# Side-chain variation in a minibinder against a DUF1990 domain-containing protein

The target was a DUF1990 domain-containing protein.

Target sequence: MSRHEQPPLYEVQKARLEAYSKAQASFDLTRMNEYTSKTGWHIDDYEEELPAEAPGAPVPGGSFEAAQQVLRNYSFPPPELITGIFVPDTPLEDRVMVLRGRFLFFTFWFGVRVGKVINEQRTAPDGTLEAVWGYNYHTLEGHFEQGQIEFTIHKQLNTGRVLMRIHAVSKTGHISNPFYRIGFRLFGRSLQRRFAHGSMHRTRQQVQDMLRKGKTSPPPSETPVQPVGTEQLPEGMAARVDEHVEQRQEHGEQ

Starting binder: MTLPEYILNNPDFTMADVLAALQRLIDKRERDDGQDVDEDEREYRFQVAAALYTKLYRLLQAQ

Structure prediction before any mutation:
Amino acid sequence: MSRHEQPPLYEVQKARLEAYSKAQASFDLTRMNEYTSKTGWHIDDYEEELPAEAPGAPVPGGSFEAAQQVLRNYSFPPPELITGIFVPDTPLEDRVMVLRGRFLFFTFWFGVRVGKVINEQRTAPDGTLEAVWGYNYHTLEGHFEQGQIEFTIHKQLNTGRVLMRIHAVSKTGHISNPFYRIGFRLFGRSLQRRFAHGSMHRTRQQVQDMLRKGKTSPPPSETPVQPVGTEQLPEGMAARVDEHVEQRQEHGEQ
Amino acid sequence: MTLPEYILNNPDFTMADVLAALQRLIDKRERDDGQDVDEDEREYRFQVAAALYTKLYRLLQAQ
């Protein structure tokens, strides 16, 4: 560490983290079964293969465990799109994150909360048994996008095939600023697609690197696994975009 | 010079021109939603849209 240290992002963004820790979800989570393409919601599913393992339960130090660590650390989003900022000692099931999004000349901020950590054995649609680990998070008030995204790692027990899946349910709320409304109509779906594909490719790359090095996992703490921030704050905080915005650091619009 | 560069650097390209071009891109994207679009064409449209949107931002800042 240099003598002139920059503070970690979770310290710099403490005020945003505190505000989002008190925020409500931006939509009604008790009605998830009602959010379908017929009611105006986008349902997006993505899948990418990870290195296979021997059949049976997840192999210690294998692909499934490596991917689990990548997801816990939130190290998979493309840094040119999304930076996740959270308190590293917080258990995953209690995690609140500030997401800093960057596109063109904007920086925008929104909050998310982990809703569920998934750790189970499932029967896949084709009848095969799988081990599944993952989590979802949902948007908090202050963001014009309403939605939940779920990241899961699946191992098919009979073949040893390992997959990453992303399941997203989203709807654009009201965007009062016409400039941002145009931007979202032009780019929103493309950026969502880039996020999903970029995240899966980066997960695969990190898993491959961990397996190649012969390591059991990324360096965990000696305590139970805890998330850490993925990026140092850029020099100076990006100011909010622009003159016609409603000028709030609240993510999401009405 | 590419079309994105032309858009960004042409001082005669007015706000009305930019808005009309953006509207055509939005209409085309919404019309083609769910259609199979070539990846190179998708990237080209993205770059043109980004240039127009950046130009709009710059013109709004000049007011």
């Amino acid at each position: 560490m240099s003598r002139h240290e920059q503070p970690p992002l979770y310290e710099v963004q403490k005020a945003r983290l505190e505000a989002y820790s008190k925020a409500q979800a931006s939509f009604d989570l008790t009605r998830m079964n009602e959010y379908t393409s017929k009611t105006g919601w986008h349902i997006d599913d993505y899948e990418e293969e990870l290195p296979a393992e021997a059949p049976g339960a997840p192999v210690p130090g294998g692909s499934f465990e490596a991917a689990q660590q990548v997801l816990r650390n939130y190290s998979f989003p493309p840094p040119e799109l999304i930076t996740g900022i959270f308190v590293p000692d917080t258990p995953l099931e209690d995690r609140v994150m500030v997401l800093r999004g960057r596109f063109l000349f904007f920086t925008f901020w929104f909050g998310v909360r982990v809703g569920k950590v998934i750790n189970e054995q499932r029967t896949a649609p084709d009848g095969t048994l799988e081990a599944v680990w993952g989590y979802n998070y949902h948007t908090l008030e202050g963001h014009f996008e309403q939605g939940q995204i779920e990241f899961t790692i699946h191992k098919q027990l009979n073949t040893g095939r390992v997959l990453m899946r992303i399941h997203a349910v989203s709807k654009t709320g009201h965007i009062s600023n016409p400039f941002y409304r145009i931007g979202f109509r032009l780019f929103g779906r493309s950026l969502q697609r880039r996020f999903a594909h970029g995240s899966m490719h980066r997960t695969r790359q990190q898993v491959q690197d961990m397996l190649r090095k012969g390591k059991t996992s990324p360096p965990p703490s000696e305590t139970p696994v805890q998330p850490v921030g993925t990026e140092q704050l850029p020099e100076g905080m990006a100011a909010r975009v622009d003159e016609h915005v409603e000028q709030r650091q609240e993510h999401g619009e009405q | 010079m590419t079309l994105p560069e032309y858009i960004l650097n042409n001082p005669d390209f007015t706000m009305a021109d930019v808005l009309a071009a953006l509207q055509r891109l939005i209409d085309k994207r919404e019309r083609d939603d769910g259609q199979d679009v070539d990846e190179d064409e998708r990237e080209y449209r993205f770059q043109v849209a980004a240039a127009l949107y950046t130009k709009l931002y710059r013109l709004l800042q000049a007011q």

All structures and binding outcomes described here were computed, not measured.

## 1. Y57→V

Y57, on the binder's third helix, rested against target F105 and F179. Relative to the starting design, which served as the first baseline, Y57→V made a far poorer predicted binder. The mutant could not be placed reliably on the target and was set aside. Valine was probably too short to reach the phenylalanines as the tyrosine ring had.

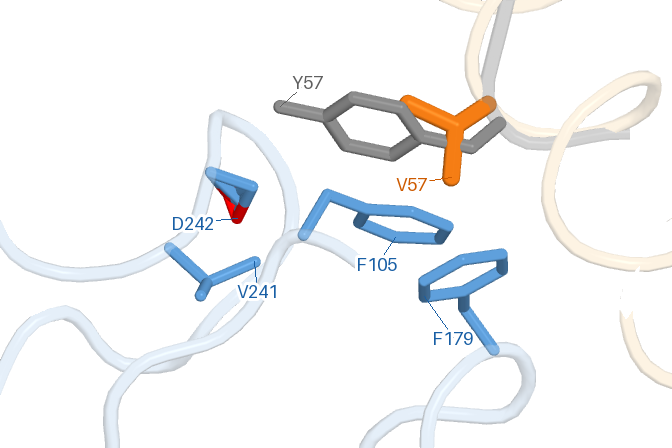
Y57→V near target F105 and F179, with the old side chain in gray, the new one in orange and target residues in blue. Each close-up shows one of several predicted models, with close polar atoms joined by dashes; a bond that most other predictions lack is treated as absent in the text.

## 2. I26→R

I26, on the binder's second helix, lay against target R185 and L186. The I26→R mutant was expected to bind far more weakly than the baseline and was dropped. The new arginine sat near target R185, the binder shifted, and the salt bridge from binder E30 to R185 disappeared. Repulsion between like charges probably compounded the loss of nonpolar packing.

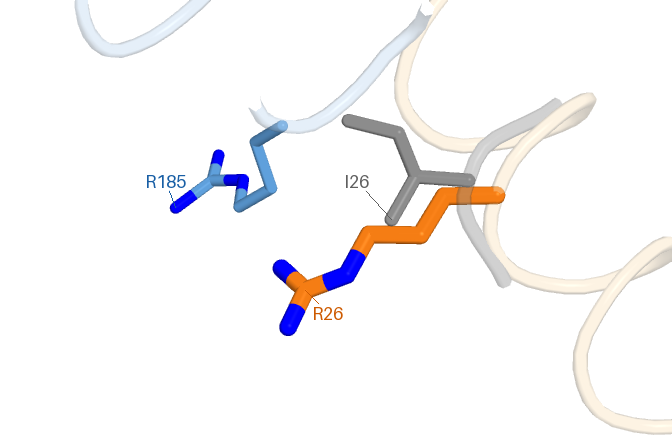
I26→R beside target R185, with the old binder laid onto the new pose.

## 3. I26→N

The same isoleucine, packed against target R185 and L186, was changed to asparagine. Compared with the baseline, this produced looser predicted binding, and I26 stayed. Asparagine still touched both residues, but the binder moved, its E30 lost the salt bridge to target R185, and its Y53 parted from target F105. Since a neutral polar residue also fared poorly, the position seemed to favor a hydrophobic side chain.

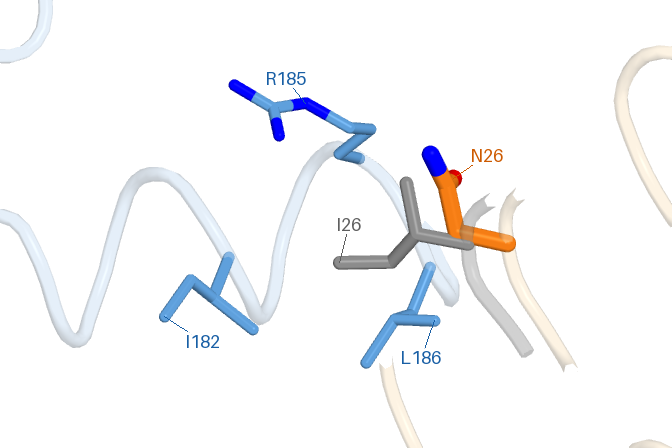
I26→N with target I182, R185 and L186.

## 4. L22→M

Binder L22, on the second helix, contacted target L186. With methionine there, the modelled interface was about as good as the baseline's, and the mutation was not kept. M22 reached target I182 as well as L186. In a shifted pose, binder D33 formed a salt bridge with target R189 and binder R42 leaned on target R193, while binder Y53 and T54 lost touch with target I182 and F105, respectively. The gains and losses may have cancelled.

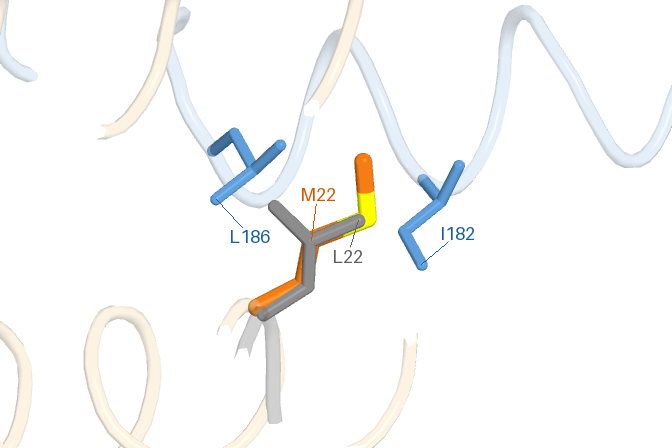
L22→M with target I182 and L186, the old binder superimposed on the new pose.

## 5. Y53→V

Y53, on the binder's third helix, was surrounded by target F105, F106, F179, I182, G183, L186 and F187, and hydrogen-bonded to the backbone of F179. Y53→V made the design a far poorer predicted binder than the baseline and was discarded. No dependable pose emerged. A small side chain without a hydroxyl could presumably neither fill this hydrophobic pocket nor supply the hydrogen bond.

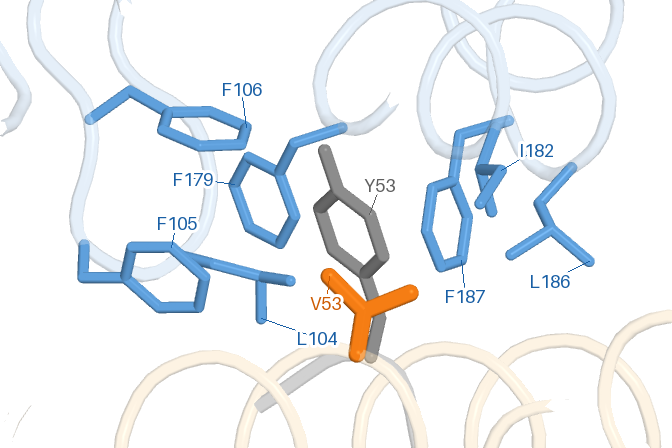
Y53→V laid onto the earlier pose, among target residues including F105, F106, F179 and F187.

## 6. A50→I

Binder A50, on the third helix, touched target L104 and F187. The A50→I mutant was predicted to bind more strongly and became the new baseline. Isoleucine kept both contacts and added target F103, suggesting that it filled nonpolar space left open by the methyl group. Elsewhere, binder D33 gained a salt bridge with target R189, and binder R29 settled against that arginine despite their like charges.

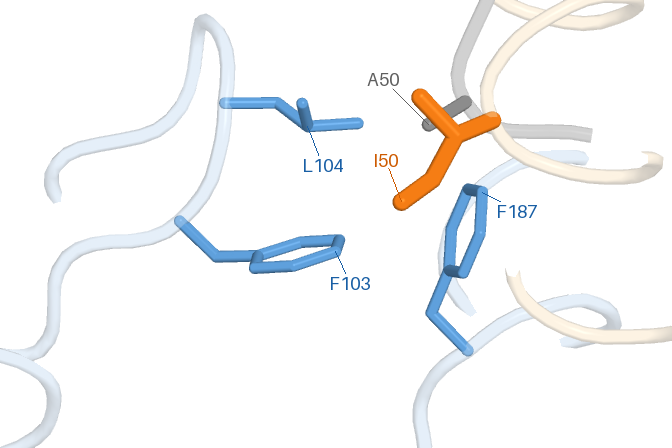
A50→I with target F103, L104 and F187.

## 7. V48→I

V48, also on the binder's third helix, had no consistent contact with the target. Compared with the baseline, now carrying I50, V48→I produced roughly equivalent predicted binding and was not adopted. Isoleucine found no lasting partner either, so its added bulk presumably had little bearing on the interface.

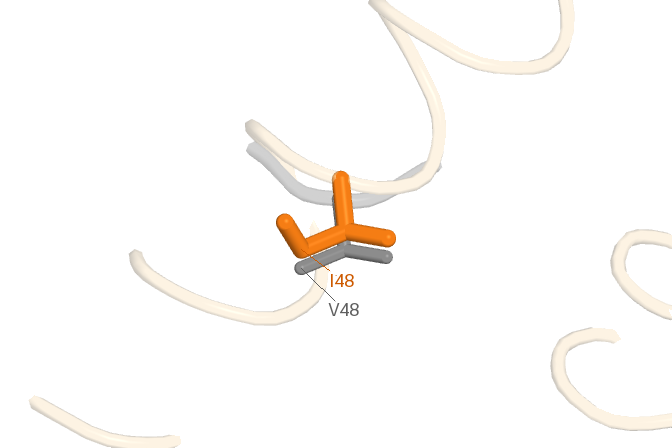
V48→I, with no target residue near enough to be drawn.

## 8. T54→I

Binder T54, on the third helix, lay against F105 in a target loop. The computed interface for T54→I was about equal to that of the baseline, so threonine remained. The binder shifted, and isoleucine only grazed F105. A more hydrophobic side chain apparently offered little when it did not pack closely.

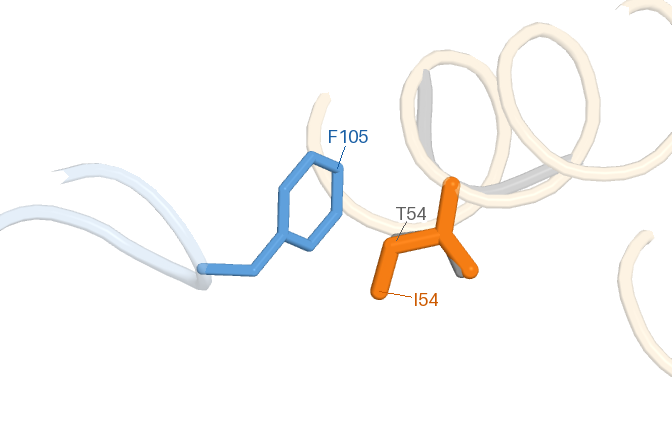
T54→I beside target F105, with the old binder laid onto the new pose.

## 9. R42→E

R42, on the binder's third helix, rested on target R193, bringing positive charges together. R42→E left the design an essentially equivalent predicted binder, and the baseline stood. Glutamate formed a salt bridge with target R193 and a hydrogen bond to target S190. As the pose changed, binder R29 left target R189 and moved its hydrogen bond from the backbone of target R185 to that of L186. The new ion pair may have done little more than repay the cost of displacing water from its charges.

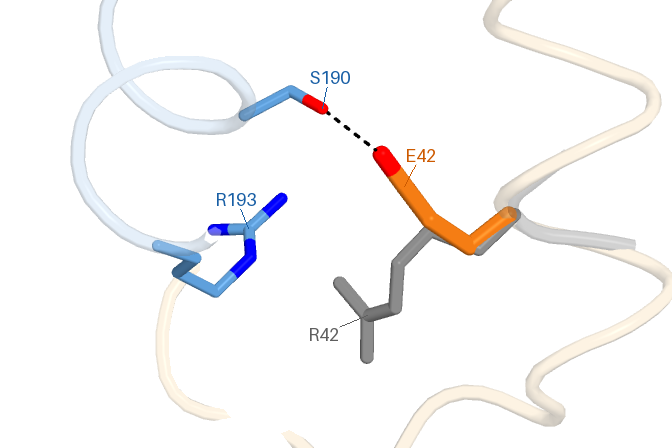
R42→E with target S190 and R193, the old binder superimposed on the new pose.

## 10. Y53→W

Binder Y53, seated in its hydrophobic pocket and bonded to the backbone of target F179, was enlarged to tryptophan. This mutant was expected to show weaker binding than the baseline and was not retained. Tryptophan kept a hydrogen bond to that backbone and reached target F103 and L104, but gave up F105 and I182. The binder moved, and its D33 lost the salt bridge to target R189. The larger ring probably matched the pocket's shape less well.

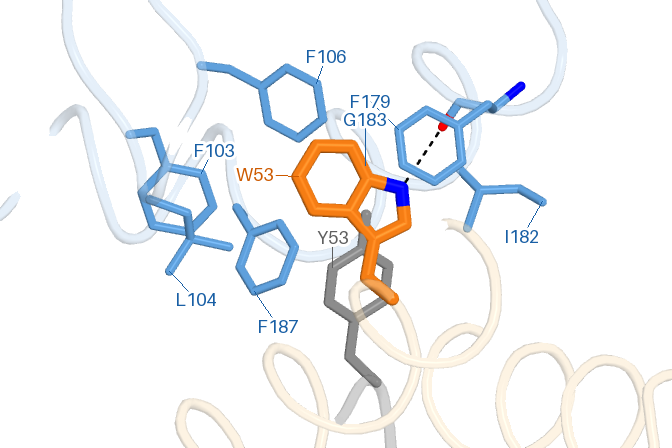
Y53→W among target F103, L104, F106, F179, I182, G183 and F187.

## 11. F46→V

F46, on the binder's third helix, spanned target F103, F187, S190 and R194. Against the baseline, F46→V produced looser modelled binding and was rejected. Valine lost target F103 and merely brushed the others. The pose shifted, with binder R29 leaving target R185 and R189 to hydrogen-bond with S190 and the L186 backbone. Those bonds apparently could not make up for the broad surface of the ring.

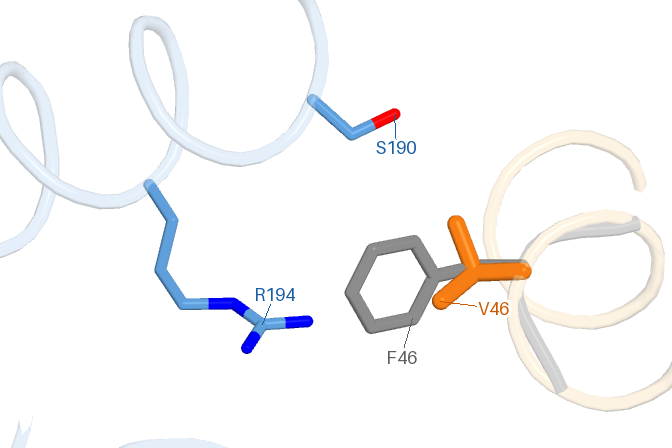
F46→V near target S190 and R194, with the old binder laid onto the new pose.

## 12. F46→Q

The same binder ring, which reached from target F103 to R194, was replaced with glutamine. The predicted interface was worse than the baseline's, and F46 was kept. Glutamine packed only against target F187. The binder again moved, its R29 trading target R189 for L186 and its R42 drawing away from the charge of target R193. With both a small nonpolar residue and a longer polar one falling short, the site seemed to need size and hydrophobicity together.

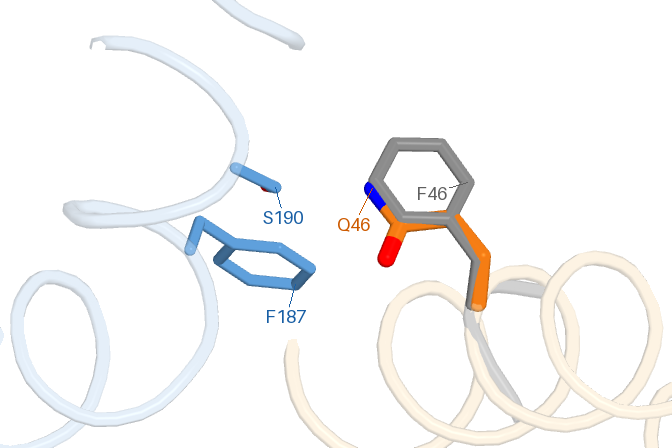
F46→Q with target F187 and S190, the old binder superimposed on the new pose.

## 13. R42→D

Binder R42, still lying against the like-charged target R193, was changed to aspartate. The result was a predicted binder about equivalent to the baseline, and it was not carried forward. D42 formed a salt bridge with target R193, but binder R29 lost its bond to the target R185 backbone and exchanged a like-charge approach to target R189 for one to R193. Neither acid had helped, which suggested that charge at position 42 mattered little overall.

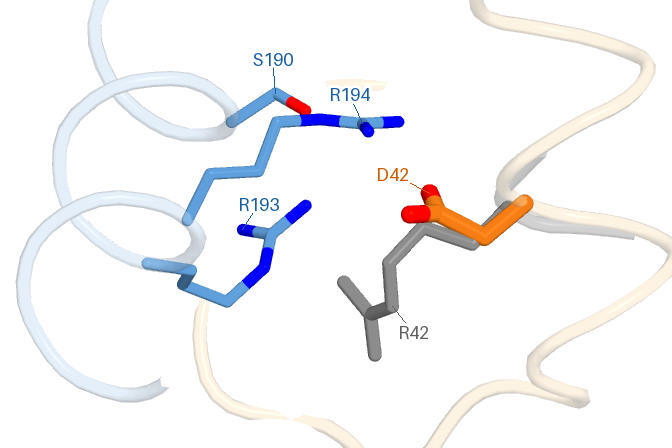
R42→D near target S190, R193 and R194, with the old binder laid onto the new pose.

## 14. L22→S

Binder L22, in contact with target L186, was replaced with the small, polar serine. The mutant was expected to bind more strongly than the baseline and took its place, carrying both S22 and I50. Serine scarcely reached target L186, while binder L56 gained contact with target I182. Removing bulk, which methionine had not done, may have let neighboring side chains settle closer, although the contacts did not clearly explain the gain.

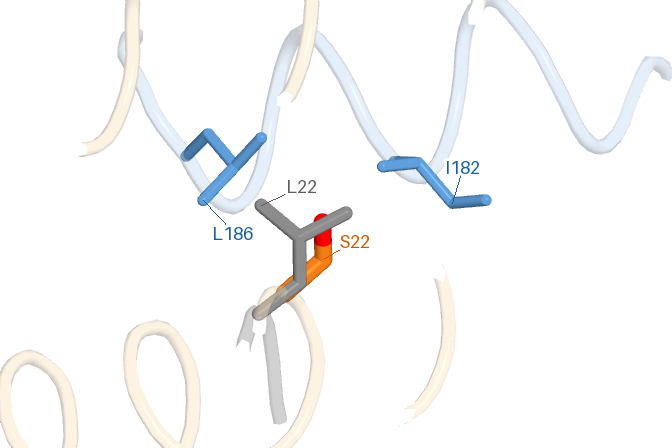
L22→S with target I182 and L186.

## 15. Y53→I

In the new baseline, binder Y53 held the same pocket and the same hydrogen bond to target F179. Y53→I produced looser predicted binding and was dropped. Isoleucine retained target F106, F179, L186 and F187 but lost F105, I182, G183 and the hydrogen bond, while binder T54 picked up contact with F105. An aliphatic side chain seemed able to replace only part of what tyrosine provided.

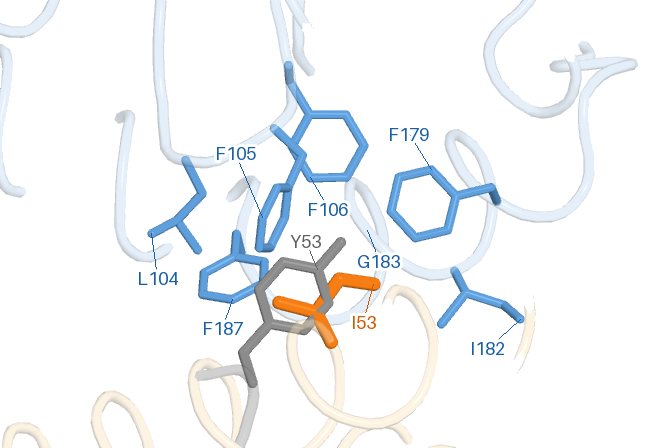
Y53→I among target residues including F105, F106, F179, I182 and F187.

## 16. Y53→W

Tryptophan was again substituted for binder Y53, whose neighbors included target F105, I182 and L186, this time with S22 present. The computed interface was far worse than the baseline's, and tyrosine stayed. W53 lost those neighbors, although it kept the backbone hydrogen bond and reached target F103 and L104. Binder Y57 also gained target F106. As before, the likely fault was shape, which the hydrogen bond could not offset.

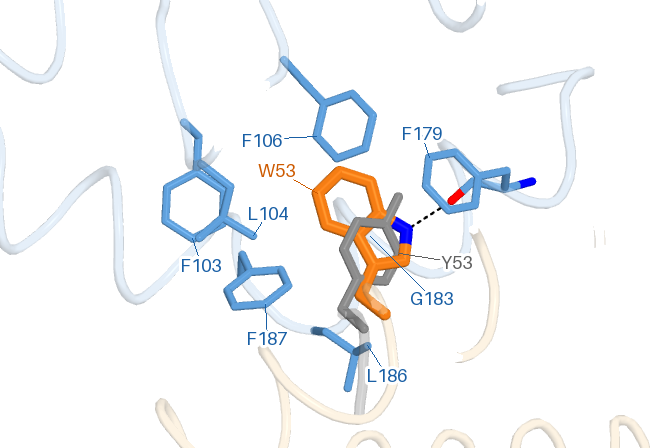
Y53→W among target F103, L104, F106, F179, G183, L186 and F187.

## 17. R29→I

R29, on the binder's second helix, was hydrogen-bonded to target S190 and the backbone of target L186. Relative to the baseline, R29→I made a better predicted binder and was adopted. Isoleucine gave up those bonds and packed against target L186. Arginine had changed partners from mutant to mutant, so its bonds may have been worth less than a compact nonpolar contact in this arginine-rich part of the target.

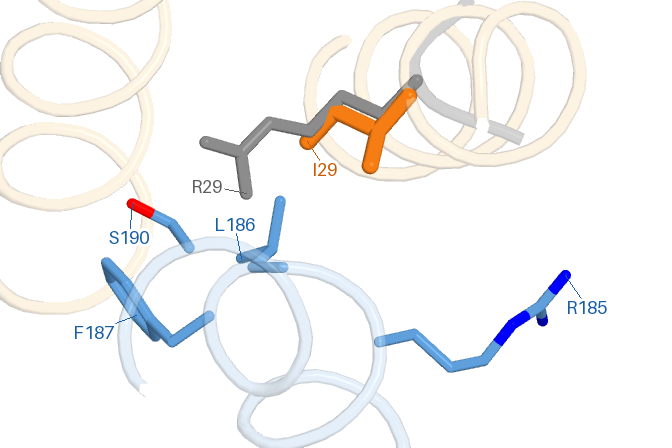
R29→I with target R185, L186, F187 and S190.

## The resulting design and the target's preferences

The best design combined L22→S, R29→I and A50→I. Its interface was modelled with confidence, and its predicted binding was far better than that of the start.

Final binder: MTLPEYILNNPDFTMADVLAASQRLIDKIERDDGQDVDEDEREYRFQVAIALYTKLYRLLQAQ

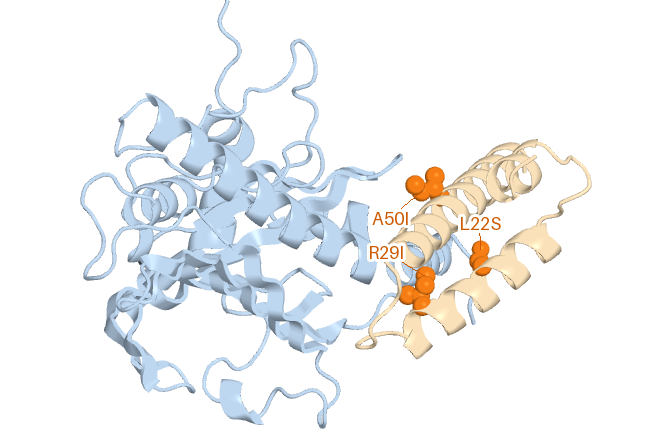
The final complex, with the target in pale blue, the binder in pale orange and the side chains that differ from the start as orange spheres.

The predictions favored a row of aromatic residues on the binder's third helix, facing the hydrophobic surface formed by target F103 to F106 and the helical F179, I182, L186 and F187. Binder Y53 supplied a fitted ring and a backbone hydrogen bond, flanked by the rings of F46 and Y57. Smaller residues were disfavored at all three positions, as was tryptophan at 53.

Around this core, the models preferred isoleucine at binder positions 26 and 29, against target L186, and at 50, against target F187. At binder position 22, serine did better than leucine or methionine. Polar replacements at 26 were disfavored, above all a positive charge beside target R185.

In the final model, binder E30, D33, E39 and E43 paired with target R185, R189, R193 and R194, respectively, although no mutant tested these acids directly. A further acid at binder position 42 brought no predicted gain, nor did isoleucine at 48 or 54. The predictions thus favored keeping the aromatic core intact and adding nonpolar bulk only where it could pack closely against the target.